How does an antibody cover a surface where acidic side chains and polar amides lie right beside exposed hydrocarbon? Burying a charge without a partner is costly, while nonpolar groups favor a close fit that excludes water. This is the problem posed by a site on a DUF2498 family protein from the Acinetobacter calcoaceticus/baumannii complex. All structures here are computed, and every outcome reflects how a prediction rates the interface, with nothing measured.

Target sequence: MKLVTKKQLLEIANEMAQQQDEYFEGLILDGVEVMGGNFIFTGQGFSDGKGNVNIEKWALVELIIKKIEPVLRANYIIVG

Starting antibody Fv: VH: EVQLVESGGGLVQPGGSLRLSCAASGFDLEIHLMHWVRQAPGKGLEWVASIFLVLSSISYADSVKGRFTISADTSKNTAYLQMNSLRAEDTAVYYCARGRNGSFDYWGQGTLVTVSS VL: DIQMTQSPSSLSASVGDRVTITCRASQSINSSRAWYQQKPGKAPKLLIYSANTLQSGVPSRFSGSRSGTDFTLTISSLQPEDFATYYCQQRSRRIYTFGQGTKVEIK

Predicted structure:
């Protein structure tokens, strides 16, 4: 287990996300919190331009996080 | 300060081998994608290889697959490029670069590899 | 195979000119897009990432945009330090591709 800041974890998470088939341009993970032993991400790029969630993009984000979060949780602990 | 310093370039005959090193400082190599990018004299940039160590994610350009091996040693914060079966067309300045946001935000100054009989 | 076609391959311009360089990808895929500046004898320098985001420390006269498979670097008012070669780059999953470069020279 490696100690990282939230900023460092987000850098890793965004790089991992960009390697996924579900990735779409404009997706940015910009926040992370630890809840119940899991990483909970927030992000940008999945709005419909009216402030509503784009359902198709949101589904892609969920698939991406489902793939990357377990790997991140297994390797990193957030500090600070 | 982020720094990348390549070494190990030189003159080698076709069919020979060289190992390039990229010493990183000012950041932890393990948490970034690391890349090798080359540039033949008077030519453009060509991506060669990438490694994301924590995920064991490695990729190569088709032009070097089976001949080049990228690796890294976290205890030395150093990435490597083992180049085997070298050809004249591999002659280039080899840069290592740090990955971020799908791009290369820091580059070394490069090391020259010349493959000539 | 993703091919990157950068145009023009060279251009001559004067200080103060607006300069536009275009890259076209052979396929439109989910990708990160970047622009680099390179001066003779130096490593490339990142200018723009994610198609239109300025790297820290890069002057605001540089901008990027995307339309379909095309993405464009614009220098709104060319300065003496901007005479260099510019490269576009695309990343798709784990594969990275550069354009062939555009040399911007003094007219």

Numbering is sequential along each chain. Binder residues are marked HC (heavy chain) or LC (light chain), and unmarked residues belong to the target. Each step is made from the running best and compared with it.

## Step 1: HC 55, LC 30 and LC 33

What do HC Leu55Phe, LC Asn30Asp and LC Arg33Lys do together? They come out about level with the starting design in the prediction, and are not kept. In CDR-H2, HC Phe55 retains leucine's contacts with Met16 and Val71 and also reaches Gln20 and Ile68. In CDR-L1, LC Asp30 gives up asparagine's hydrogen bond to the Tyr23 backbone and lies against the like-charged Glu25, while LC Lys33 loses arginine's salt bridge to that glutamate. Better packing may be offsetting poorer polar pairing.

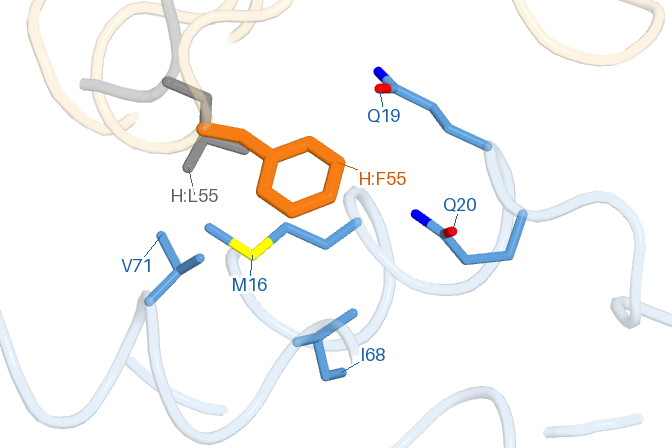
HC Leu55Phe near Met16, Gln20, Ile68 and Val71, with the old side chain gray, the new one orange and target residues blue. Only one of the repeated predictions is pictured each time, with dashes for its possible hydrogen bonds; the discussion ignores those that don't recur across predictions.

## Step 2: HC 54, LC 31 and LC 32

How does the design respond to HC Val54Ile, LC Ser31Leu and LC Ser32Ala? The prediction hardly moves, so the starting design stays. HC Ile54 keeps Tyr76 and trades Asn75 for Met16 and Val71. LC Leu31 rests on Tyr23, where serine only grazed Glu25. LC Ala32 has no hydroxyl, so serine's hydrogen bond to Gln18 goes. The added nonpolar contact brings no net benefit in this combination.

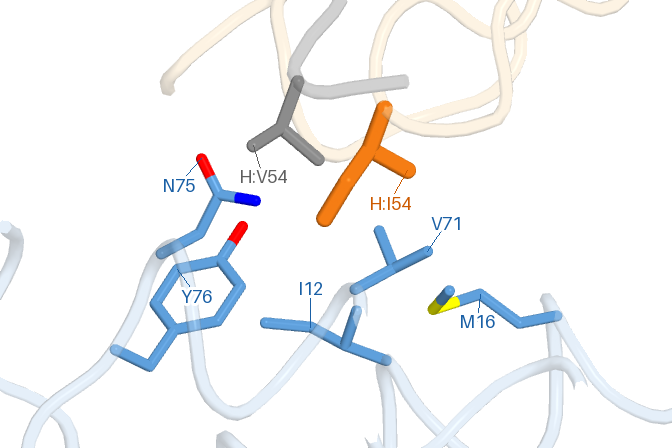
HC Val54Ile with Ile12, Met16, Val71, Asn75 and Tyr76.

## Step 3: HC 55, LC 30 and LC 31

What happens with HC Leu55Trp, LC Asn30Arg and LC Ser31Gly? This set comes out ahead in the prediction and becomes the running best. HC Trp55 covers Met16 and Val71, as leucine did, with a broader surface. LC Arg30 exchanges asparagine's contacts with Tyr23 and Phe24 for a hydrogen bond to the Asp21 backbone and a main-chain pairing with Glu25. LC Gly31 makes little contact, but the backbone of LC Arg33 now bonds to Glu25 too.

Arginine plausibly suits this acidic target loop, and glycine may help CDR-L1 settle against it. Because the changes arrive together, none can take the credit alone.

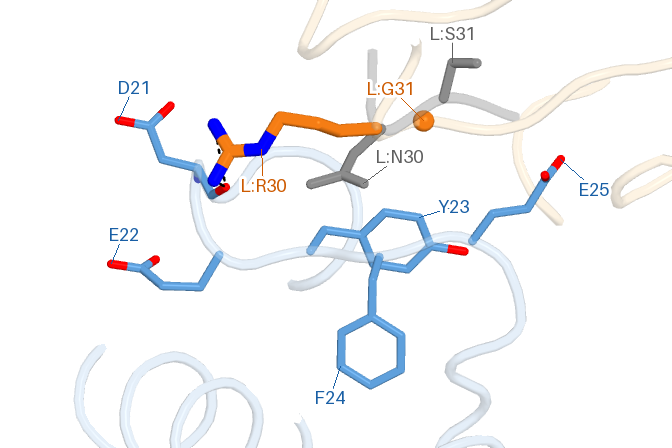
LC Asn30Arg and LC Ser31Gly beside the target loop from Asp21 to Glu25.

## Step 4: HC 54

What does HC Val54Pro do by itself? It puts the design far ahead in the prediction and is carried forward. In the running best, valine touches Ile12 and Tyr76, whereas proline touches only Ile12, so the contacts do not explain the gain. Proline restricts the backbone, and one possibility is that it holds CDR-H2 in a shape that fits the target helix.

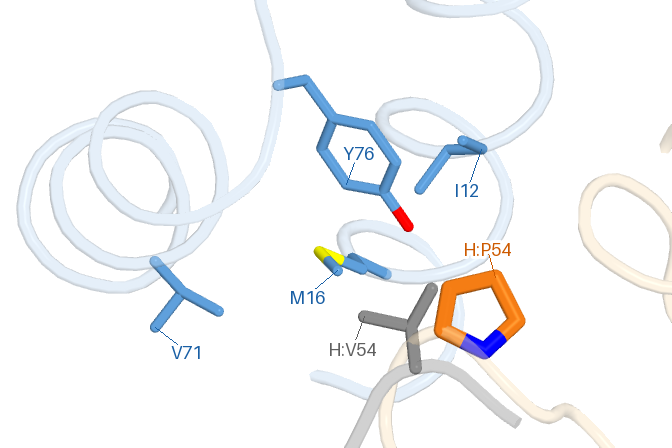
HC Val54Pro with Ile12, Met16, Val71 and Tyr76.

## Step 5: HC 33

How does HC Leu33Phe fare in CDR-H1? It falls far behind in the prediction and is dropped. Leucine lies against Glu15, and phenylalanine extends to Gln19 as well. Elsewhere, HC Glu30 loses its packing on Lys2, and LC Arg30 loses a hydrogen bond to the Glu22 backbone. A large nonpolar ring may crowd this polar part of the helix and shift the antibody.

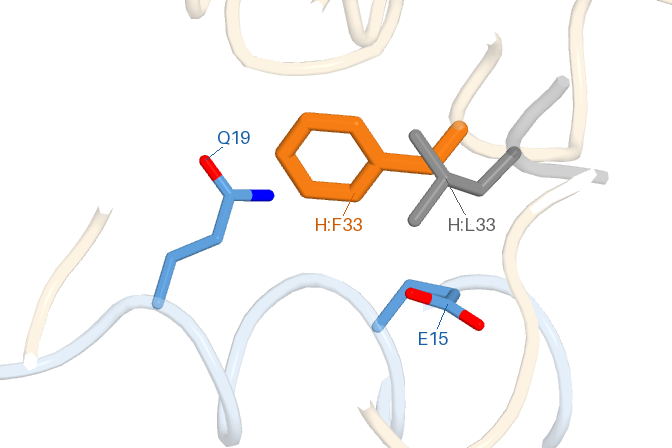
HC Leu33Phe next to Glu15 and Gln19.

## Step 6: HC 31, HC 52 and LC 30

What comes of combining HC Ile31Leu, HC Phe52Trp and LC Arg30Asn? The result trails the running best by a wide predicted margin, and none is kept. HC Leu31 retains Gln8 but leaves Glu11 and Ile12 for Val4. HC Trp52 meets the same Ile12, Glu15 and Met16 as phenylalanine, while HC His32, Leu33 and Pro54 all lose contact with that helix. LC Asn30 bonds to the Tyr23 backbone in place of arginine's bonds to Asp21, Glu22 and Glu25. Both chains seem less well seated, and the blame cannot be divided.

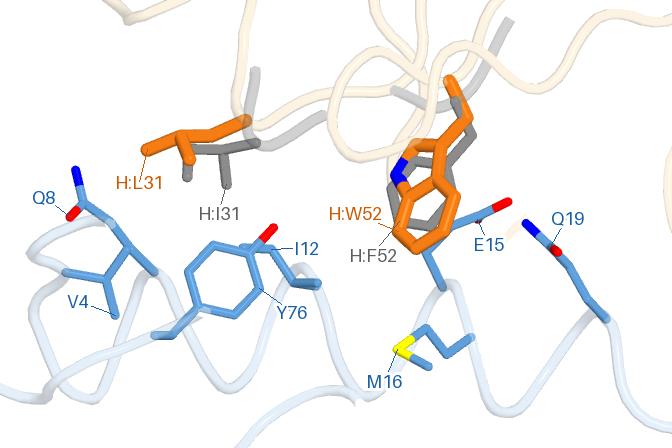
HC Phe52Trp and HC Ile31Leu with Val4, Gln8, Ile12, Glu15 and Met16.

## Step 7: LC 94

Does LC Arg94Leu make a difference in CDR-L3? It comes out roughly even in the prediction, and arginine stays. Both side chains lie against Gln19. HC Trp55 picks up Gln20, while HC Glu30 stops packing against Lys2. The positive charge at LC 94 appears to matter little here.

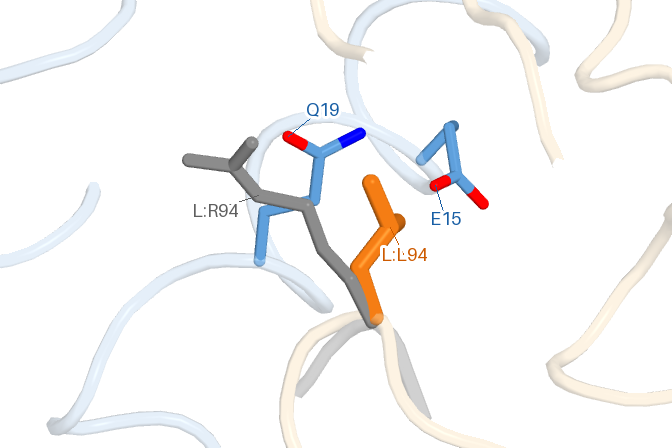
LC Arg94Leu near Glu15 and Gln19.

## Step 8: HC 33, LC 30 and LC 31

Where do HC Leu33Phe, LC Arg30Lys and LC Gly31Val leave the design? They leave it far behind in the prediction and are discarded. HC Phe33 again spans Glu15 and Gln19. LC Lys30 only brushes Asp21 and Tyr23, without arginine's hydrogen bonds, and LC Val31 finds no lasting contact where glycine skimmed the loop. Lysine may be a poor substitute for arginine's branched array of donors. However, the phenylalanine caused a large drop alone, so the cost of the LC changes is uncertain.

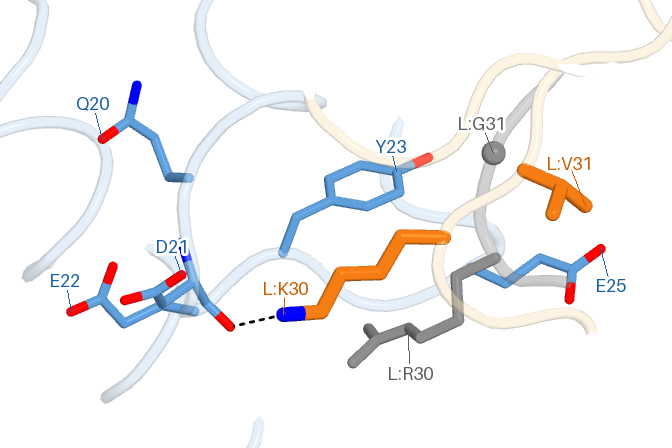
LC Arg30Lys and LC Gly31Val near Asp21, Glu22, Tyr23 and Glu25, with the old binder laid onto the new pose.

## Step 9: LC 94

What about an aromatic ring, with LC Arg94Tyr? The prediction is essentially unchanged, as is the running best. Tyrosine rests on Gln19 just as arginine does. Neighboring LC Arg93 gains a hydrogen bond to the Gln19 backbone, while LC Arg30 loses its bond to Glu22. With arginine, leucine and tyrosine faring alike, LC 94 looks tolerant.

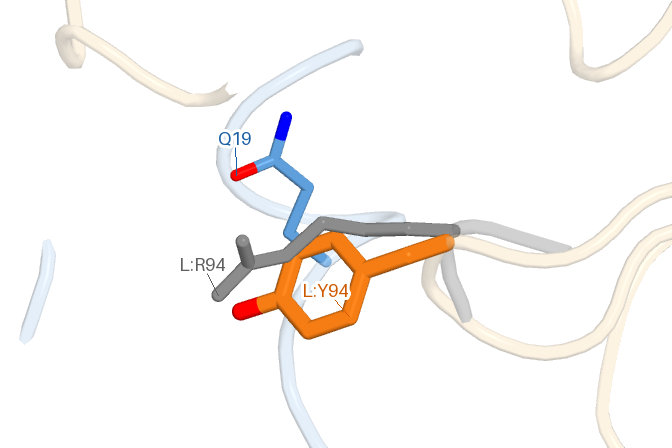
LC Arg94Tyr beside Gln19.

## Step 10: HC 33

What follows from HC Leu33Trp? The design lands far behind in the prediction, so leucine remains. Tryptophan adds a hydrogen bond to Glu15 and contact with Gln19. Yet LC Arg91 loses its salt bridge to Glu15, and HC His32 and Arg100 no longer pack against Glu11. As with phenylalanine, bulk seems to disturb the neighbors, and the new bond does not compensate.

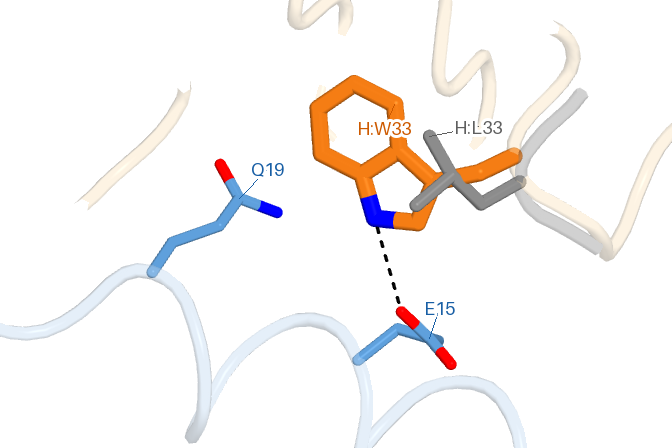
HC Leu33Trp with Glu15 and Gln19.

## Step 11: HC 32

What is the effect of HC His32Lys? It comes out far behind in the prediction and is set aside. Histidine lies against Glu11, and lysine forms a salt bridge with it. But HC Arg100, in CDR-H3, already pairs with that glutamate and now loses its packing there. The two positive side chains may compete for one partner, a reminder that an extra salt bridge need not help.

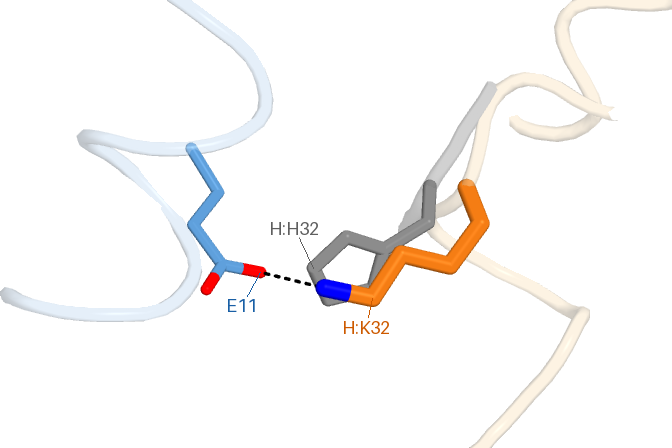
HC His32Lys next to Glu11.

## Step 12: HC 33

How does HC Leu33Ser compare? Serine comes out ahead in the prediction and joins the running best. It makes only glancing contact with Glu15, where leucine pressed against it, and LC Arg93 gains contact with Gln19. Given the results for phenylalanine and tryptophan, a small polar residue probably leaves Glu15 more room for water and its salt-bridge partner.

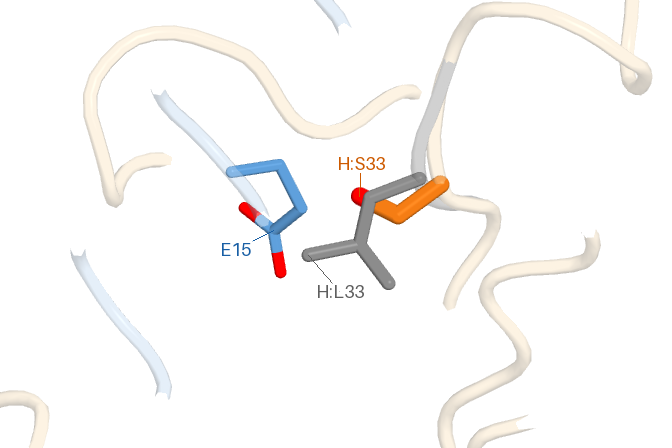
HC Leu33Ser beside Glu15.

## Step 13: HC 30

Does shortening an acid, with HC Glu30Asp, matter? The two versions finish about level in the prediction, and glutamate stays. Either side chain lies against Lys2 and forms a salt bridge with it. The flexible lysine can presumably accommodate both lengths.

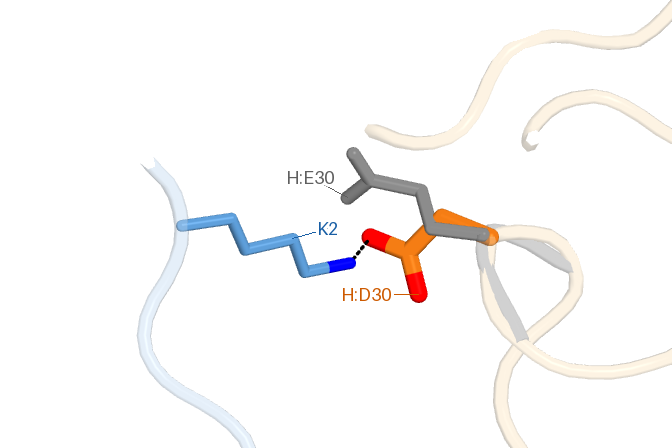
HC Glu30Asp with Lys2.

## Step 14: HC 33, HC 100 and LC 50

What do HC Ser33His, HC Arg100Leu and LC Ser50Asp do as a group? They drop far behind in the prediction and are not adopted. HC His33 packs against Glu15 and hydrogen bonds to it, but restores bulk. HC Leu100 still touches Glu11 but cannot replace arginine's salt bridge, and HC Ile31 and His32 lose contact with that glutamate. In CDR-L2, LC Asp50 makes no stable contact where serine grazed Glu25, perhaps because like charges repel. Any of these changes could contribute.

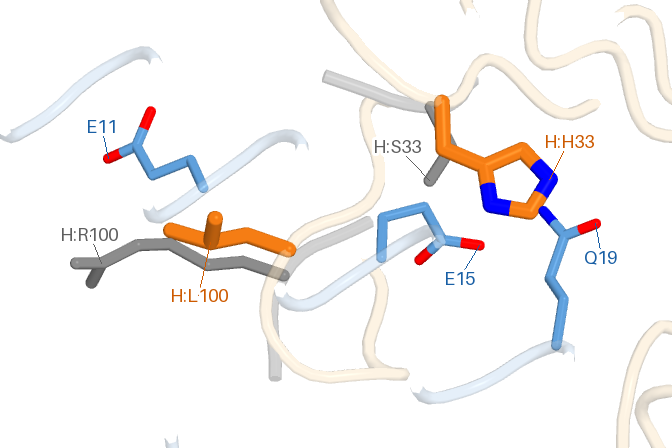
HC Ser33His and HC Arg100Leu with Glu11, Glu15 and Gln19.

## Step 15: HC 57

What does HC Ser57Leu bring to CDR-H2? It comes out behind in the prediction, and serine is retained. Serine's hydrogen bond to Gln19 gives way to simple packing, and LC Arg94 loses both its bond and its packing with that glutamine. Leucine likely covers an amide that is better served by polar partners.

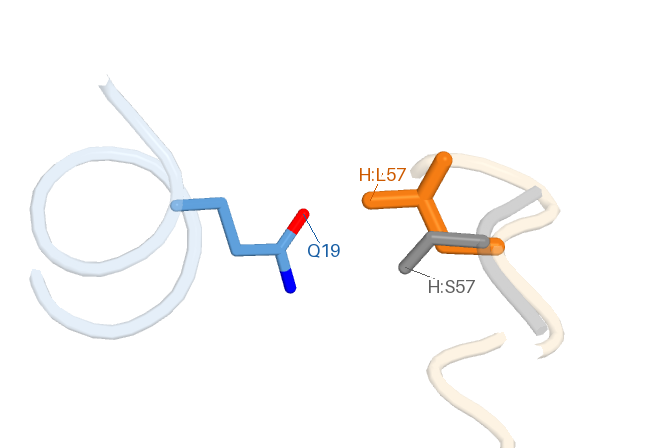
HC Ser57Leu next to Gln19.

## The resulting design

The best design overall is the one from step 12, carrying HC Leu33Ser, HC Val54Pro, HC Leu55Trp, LC Asn30Arg and LC Ser31Gly. It comes out far ahead of the start in the prediction, and its interface is modelled with confidence.

Final sequence: VH: EVQLVESGGGLVQPGGSLRLSCAASGFDLEIHSMHWVRQAPGKGLEWVASIFLPWSSISYADSVKGRFTISADTSKNTAYLQMNSLRAEDTAVYYCARGRNGSFDYWGQGTLVTVSS VL: DIQMTQSPSSLSASVGDRVTITCRASQSIRGSRAWYQQKPGKAPKLLIYSANTLQSGVPSRFSGSRSGTDFTLTISSLQPEDFATYYCQQRSRRIYTFGQGTKVEIK

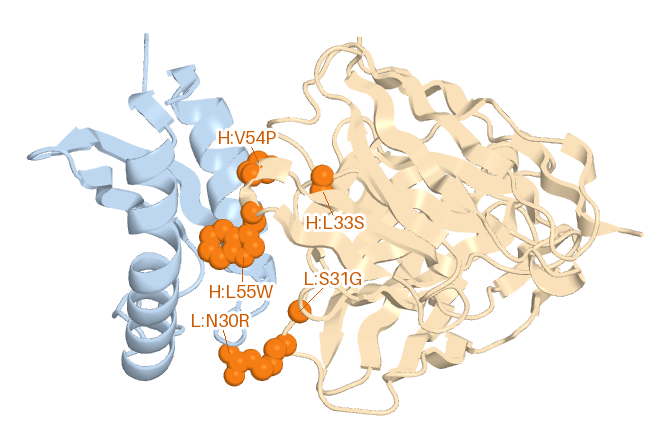
The final complex, with the target pale blue, the binder pale orange and side chains that differ from the start as orange spheres.

## What does this target want from a binder?

The predictions favor a nonpolar CDR-H2 over the hydrophobic patch, with HC Phe52 on Ile12 and Met16, Pro54 on Ile12, and Trp55 on Met16, Ile68 and Val71. Proline has the clearest individual support. Nearby, HC Ile31 and His32 lie along the helix at Glu11.

Around this patch, they favor well-placed polar partners. HC Arg100 pairs with Glu11, LC Arg91 with Glu15, LC Arg93 with Asp21, and LC Arg33 and Arg66 with Glu25, though these pairings are not tested singly. LC Arg30, followed by glycine, bonds to the backbone of the acidic loop. Serines at HC 57 and LC 32 serve Gln19 and Gln18. Either acid at HC 30 suits Lys2, and LC 94 accepts varied side chains.

Above all, the predictions favor keeping HC 33 small. They disfavor aromatic bulk there, lysine at HC 32 and leucine at HC 57, each of which makes a new contact while costing its neighbors theirs.